# Designing a minibinder for a bacterial DNA methyltransferase

The target is a bacterial adenine-specific DNA methyltransferase.

Target sequence: MLCTNLLQRFQGYAPDDINTLIKNIMTNKEQLQLGKTLWDITDNLRGAMNADDFRDYMLSFLFLRYLSYNYEESAKKELGSDFPKLEDNDSRTPLGVWYAANEADVVEFEKQMRRKIHYVIEPHHLWSNITELARTQNGDLLHTLESGFRYIENESFESFTPQAFRFVS

Starting binder: NSPKERQRKTLVGQGEIFASSVTAYARERILELKKEGKLTPEVIKDLIERIDDNEEIAKLFLKYSPEKAEKYAKQFNELRELLKQ

A model of the two together, with the target as the first chain:
Amino acid sequence: MLCTNLLQRFQGYAPDDINTLIKNIMTNKEQLQLGKTLWDITDNLRGAMNADDFRDYMLSFLFLRYLSYNYEESAKKELGSDFPKLEDNDSRTPLGVWYAANEADVVEFEKQMRRKIHYVIEPHHLWSNITELARTQNGDLLHTLESGFRYIENESFESFTPQAFRFVS
Amino acid sequence: NSPKERQRKTLVGQGEIFASSVTAYARERILELKKEGKLTPEVIKDLIERIDDNEEIAKLFLKYSPEKAEKYAKQFNELRELLKQ
């Protein structure tokens, strides 16, 4: 896993000061939610890898959270009233529900997302799904995170050369 | 500001977000458990281990800023003090 290099290399797709933007979009409630998720992730993964690799994954988690938030907000704008409204206690990701119900439209939706925000995240890689895997201590957490970062690096950014970006396995 | 210096600042900034977020959550969780009378010795032992693990991670993030590392070590210690009450 790359440490802080990944965040700096994607600077053209993320705001110039990613740390400031991550902090600036957090209310107190959002900070507590992030804290809970990080607390659950550290518990879930601490026996699975060495400390330096774990630190690098944690850097990637915070970046994924920012990208997921931005992706979901942009998807709400793109889909309008078609964006699913789920009850607060629903464990499903709203965009995952839309993808499952609208398979024929996904390709065009993702083309529009790539045009507008320059990346795509499949719903099972969104932060909301990651938080659910961590909450339930699901054994797929590490693999889901690794595949999500591989997807973002290799498949999501449309106009950049993927070979210039590395995702440490 | 060299590329290395920017990477180090990013690492420290992420470390602050990590440490402040996990300690904020842990504080609320400990206070809830105290209010509910659920701080058994087994629960306290588990919480101390998790506090220690998260502080180890925070230290790796914050290794390039001893000042920030000390700031957040204080916050982790406040959690330990809550568990002694």

All structures and effects described here are computer predictions rather than measurements.

1. Does P3A make the cut as an improvement on the starting design? It doesn't; predicted binding is flat. At this early position in the binder's first helix, neither proline nor alanine makes steady contact with the target. The starting design is the current lead until a mutant beats it.

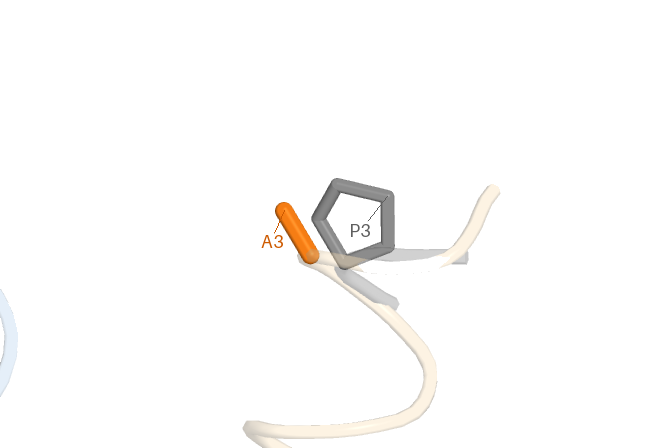
P3A, with no target residue close enough to draw; in close-ups the old side chain is gray, the new one orange and target residues blue. These views use one predicted model apiece and draw its polar contacts as dashes; the discussion ignores those that don't recur across predictions.

2. Could Q7Y boost binding? No, predicted binding stays level. The glutamine has no steady partner, while the tyrosine ring rests against the target's L7, apparently to little benefit.

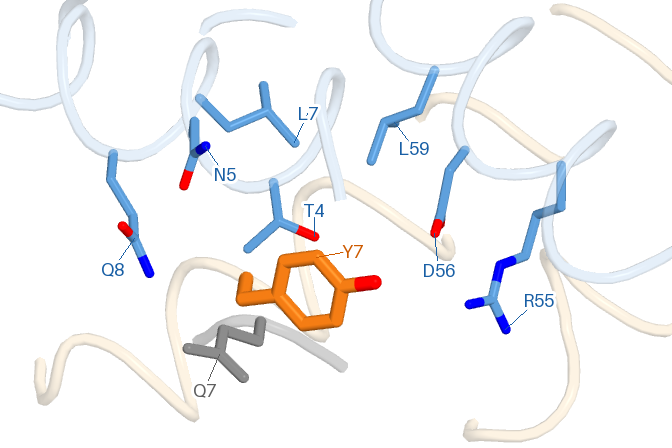
Q7Y near target residues T4, L7, Q8 and L59.

3. Is a mutant with K4E, Q7V and Q14F expected to gain, keep or lose binding? It should keep it. In the first helix, Q14 hydrogen-bonds to the target's N19 and lies against L59 and L62. F14 gives up that bond but adds the target's I18, I22 and F63. V7 meets target L7 and Q8, which E4 only grazes. The extra packing brings no net gain in this combination.

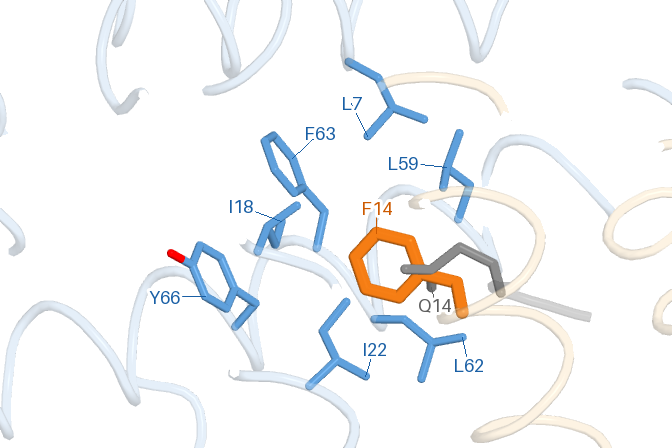
Q14F among target residues I18, I22, L59, L62 and F63.

4. Does K9H make a better binder? No, the two are predicted to be about equal. The lysine only brushes the target's N19, while histidine hydrogen-bonds to its D16. An exposed bond like this may gain little over bonding to water.

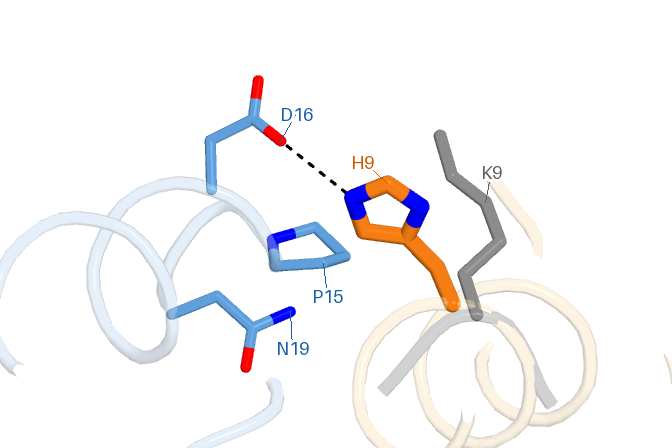
K9H beside target residues P15, D16 and N19.

5. Do R6L, Q7N and G13A make the binder less effective? No, it is modelled as equally effective. L6 and N7 pick up the target's Q11 and T4, while A13 has no steady contact. The binder's T10 loses a backbone-mediated hydrogen bond to target N19, so small gains and losses may cancel.

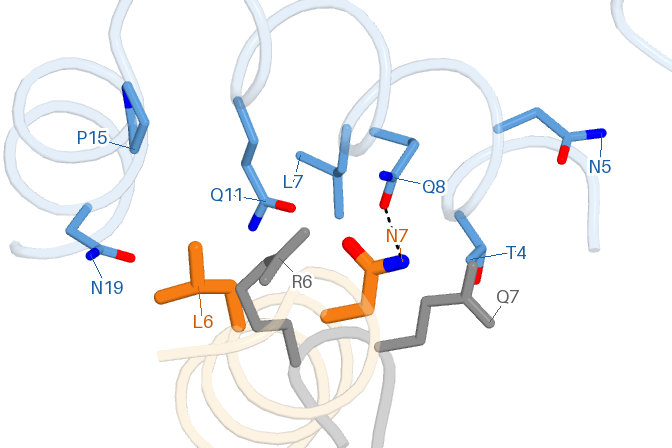
Q7N and R6L near target residues T4, Q8, Q11 and P15.

6. Do R6G, I17L and I57M together qualify as an improvement? They don't; computed binding is flat. Position 6 stays free of steady contacts. L17 keeps the target's I22 and trades L62 for L34. In the second helix, the longer M57 reaches beyond target F54 to R55 and M58. Swapping one greasy side chain for another seems tolerated here.

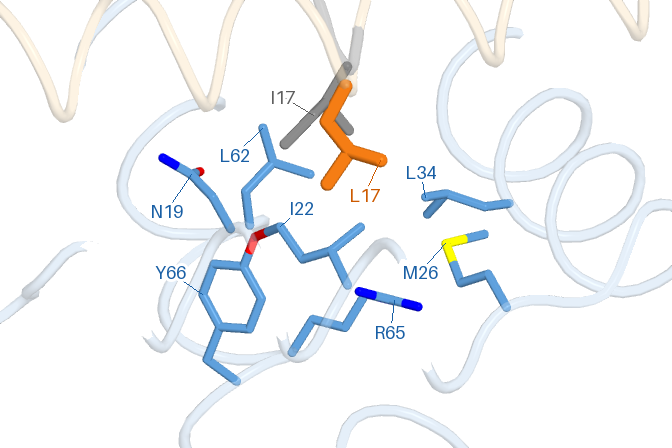
I17L near target residues I22, L34 and L62.

7. Could I17T strengthen binding? No, the prediction stays level. Isoleucine sits against the target's I22 and L62, whereas the smaller, more polar threonine only skims I22, M26 and L34. Losing that packing at no clear cost suggests position 17 bears little load.

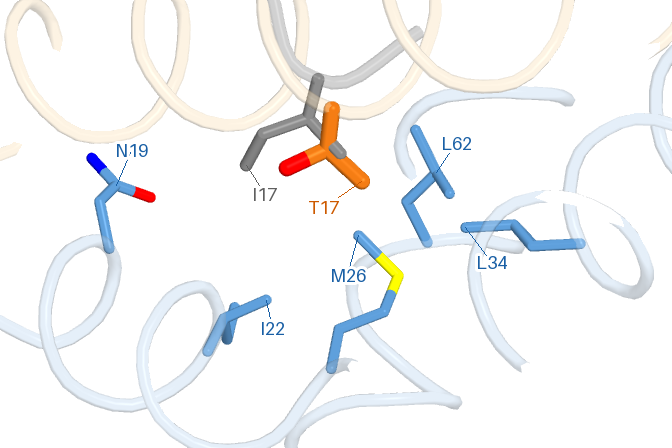
I17T near target residues I22, M26, L34 and L62.

8. Should Q14F on its own gain, keep or lose binding? It is predicted to gain. Phenylalanine forfeits the hydrogen bond to the target's N19, keeps L59 and L62, and adds F63. A nonpolar ring probably suits this hydrophobic patch better than an amide does. The binder's R6 also settles against target P15. The contacts don't explain why the same substitution brought no gain alongside K4E and Q7V. This mutant becomes the current lead.

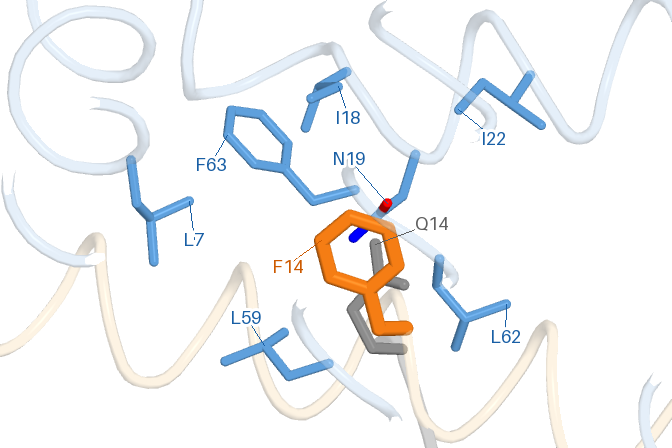
Q14F with target residues N19, L59, L62 and F63.

9. Is a mutant with F18L, A24G and E28L a better binder than the current lead? No, it is predicted to bind worse. L18 still touches the target's L38 and M58, and L28 still touches L32, but G24 loses the alanine's packing on target Q31. Leucine may fill less space than the ring, and glycine may loosen the first helix, though neither is tested alone.

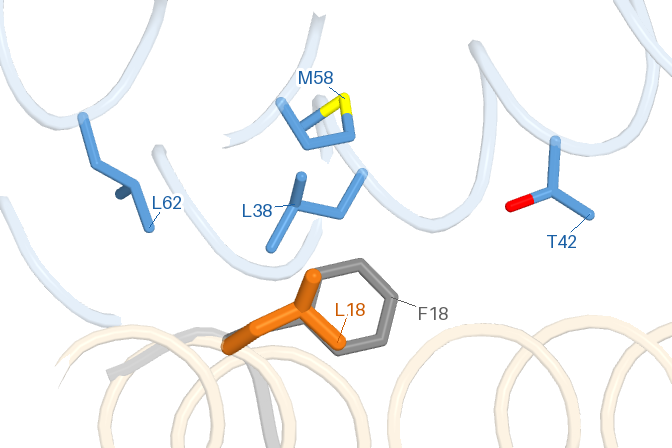
F18L near target residues L38, T42, M58 and L62.

10. Do F14Y, S20M and K63R make the binder less effective? Yes, according to the prediction. Y14 keeps the target's L59 and L62 but loses F63, perhaps because its hydroxyl fits poorly in a greasy patch. M20 replaces a hydrogen bond to target Q31 with packing, and R63, like the lysine, puts positive charge near target R55. Any of these could contribute.

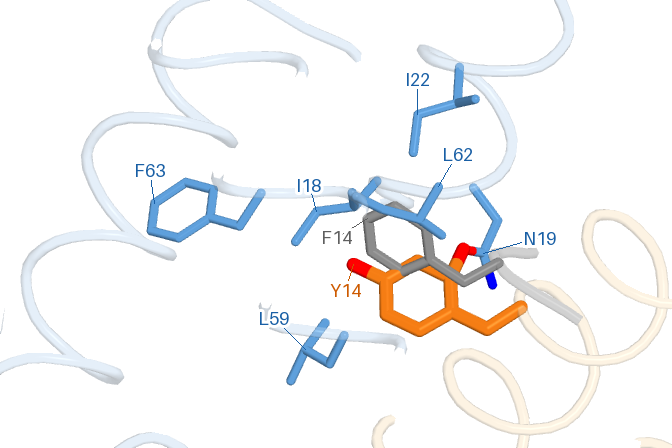
F14Y among target residues I22, L59, L62 and F63.

11. Does Q7T earn a place in the design? It doesn't; expected binding is flat. In the current lead Q7 leans on the target's Q11, and threonine hydrogen-bonds to it instead, apparently an even trade.

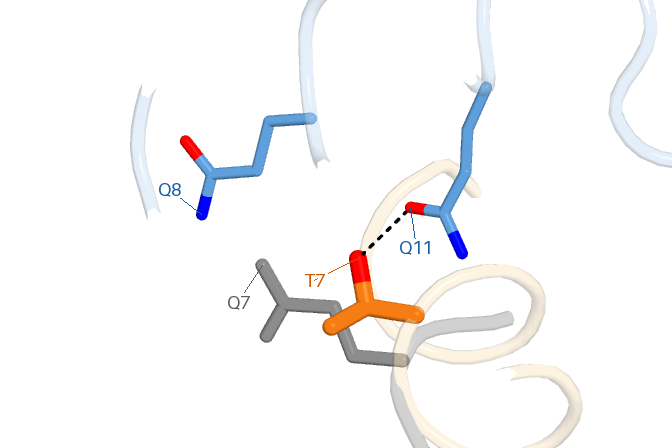
Q7T beside target residues Q8 and Q11.

12. Could Q7E, L11I and E49K boost binding? Yes, predicted binding rises. The new side chains do little directly: E7 has only glancing contacts, I11 grazes the target's R55 and L59, and K49 loses the glutamate's faint touch on target R46. The second helix, however, appears to sit better. Its I57 gains target A51, L60 gains a backbone-mediated hydrogen bond with R55, and K63 no longer crowds that arginine's positive charge. No single substitution can take the credit, and all three join Q14F in the current lead.

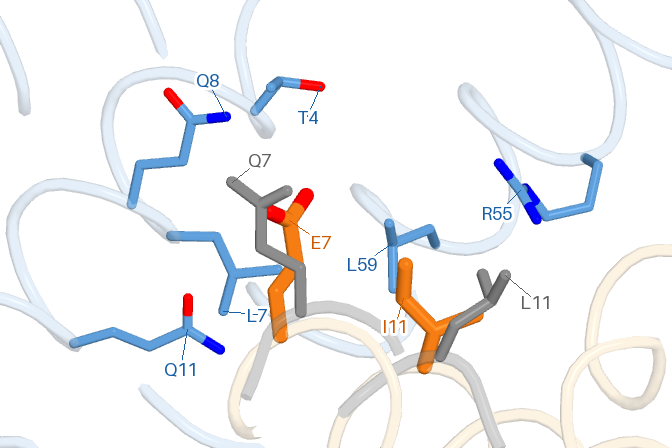
Q7E and L11I near target residues L7, Q11, R55 and L59.

13. Is E7L expected to gain, keep or lose binding? It should keep it. Leucine packs against the target's L7 and Q8, which glutamate only brushes, and the binder's E16 gains a salt bridge to target K23. The level result suggests that the lead does not depend on a negative charge at position 7.

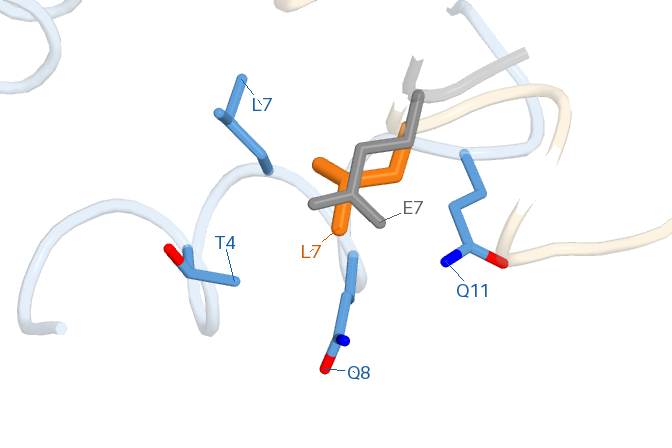
E7L near target residues T4, L7, Q8 and Q11.

14. Do T10Y, D53T and L60E add up to a better binder? No, predicted binding falls. Y10 still touches the target's Q11 and I18 but loses the hydrogen bond to Q11. In the second helix, T53 hardly reaches target R46, which the aspartate lay against. E60 forms a salt bridge with target R55, but gives up the leucine's packing on A51 and the backbone-mediated bond. The new charge pair apparently cannot offset the combined losses.

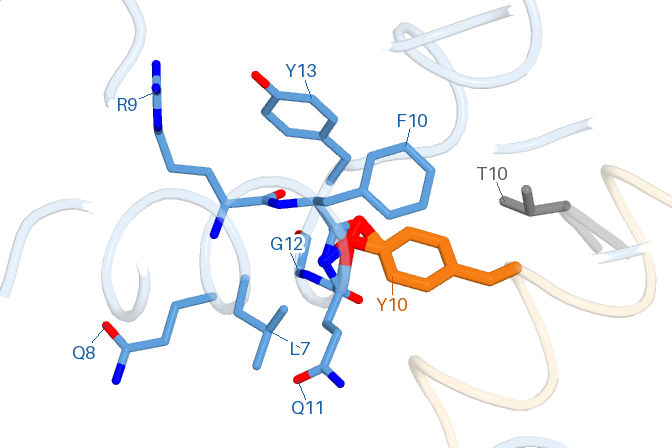
T10Y near target residues L7, Q8, Q11 and Y13.

15. Does F14W make the binder less effective? Yes, far less in the prediction. F14 in the current lead nestles among the target's L21, L59, L62 and F63. Tryptophan keeps all but L21 and reaches Y66. Meanwhile the binder's I57 loses target A51, L60 loses its bond with R55, and K63 again approaches that arginine. The larger ring may be too bulky, shifting how the whole binder sits.

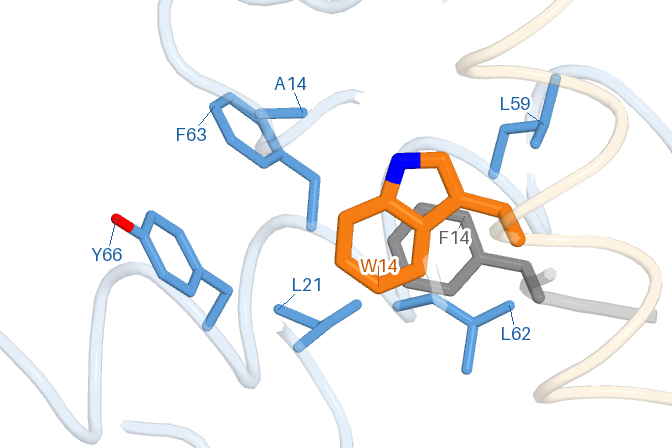
F14W among target residues L21, L59, L62, F63 and Y66.

16. Does F14Q qualify as an upgrade? It doesn't; predicted binding drops sharply. Glutamine restores hydrogen bonding to the target's N19 but loses L21 and F63, and the binder's F18 slips off target M58. Polar bonds seem a poor replacement for a ring that fills this patch.

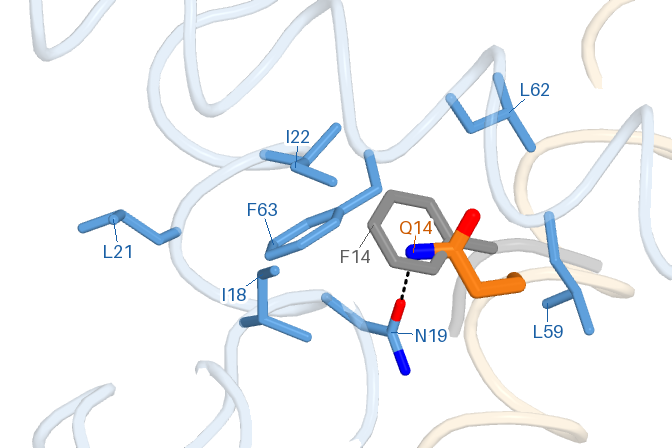
F14Q with target residues N19, L21, L59, L62 and F63.

17. Could E28R boost binding? No, computed binding stays level. Both side chains lie against the target's L32, presumably through their carbon stems, so reversing the charge at the tip matters little.

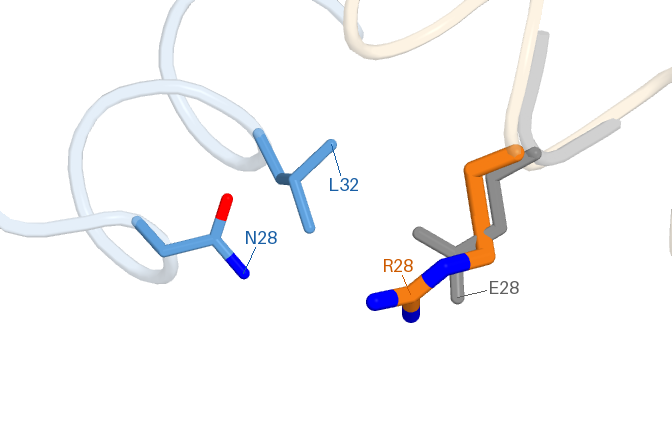
E28R beside target residues N28 and L32.

The best design is mutant 12, carrying Q7E, L11I, Q14F and E49K. It is predicted to bind far better than the starting design, with a confidently modelled interface.

Final binder: NSPKERERKTIVGFGEIFASSVTAYARERILELKKEGKLTPEVIKDLIKRIDDNEEIAKLFLKYSPEKAEKYAKQFNELRELLKQ

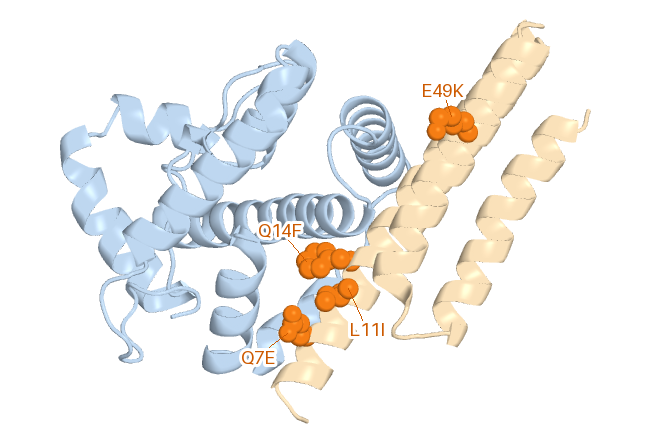
The final complex, with the target pale blue, the binder pale orange and side chains that differ from the start as orange spheres.

What does this target want? Most clearly, the predictions favor phenylalanine at binder position 14, against the target's L21, L59, L62 and F63. Glutamine and tryptophan each do far worse there, and tyrosine appears only in a mutant that loses ground.

The modelled hydrophobic core continues with the binder's F18 and V22 on target L38, Y25 and A26 on W39, and I57, L60 and F61 along the target's A51 to L59 stretch. Polar contacts flank it, pairing binder T10 with target Q11, S20 with Q31, R50 with D43 and N54 with T42. These residues are either untested or changed only in combination, so their individual worth is uncertain.

The predictions favor keeping that core nonpolar and those hydrogen bonds intact. More tentatively, they argue against shrinking F18, putting glycine at 24, charging position 60 or bringing positive charge close to the target's R55. Binder positions 3, 7, 9, 17 and 28 tolerate the single substitutions tried, and extra contacts there bring no predicted gain.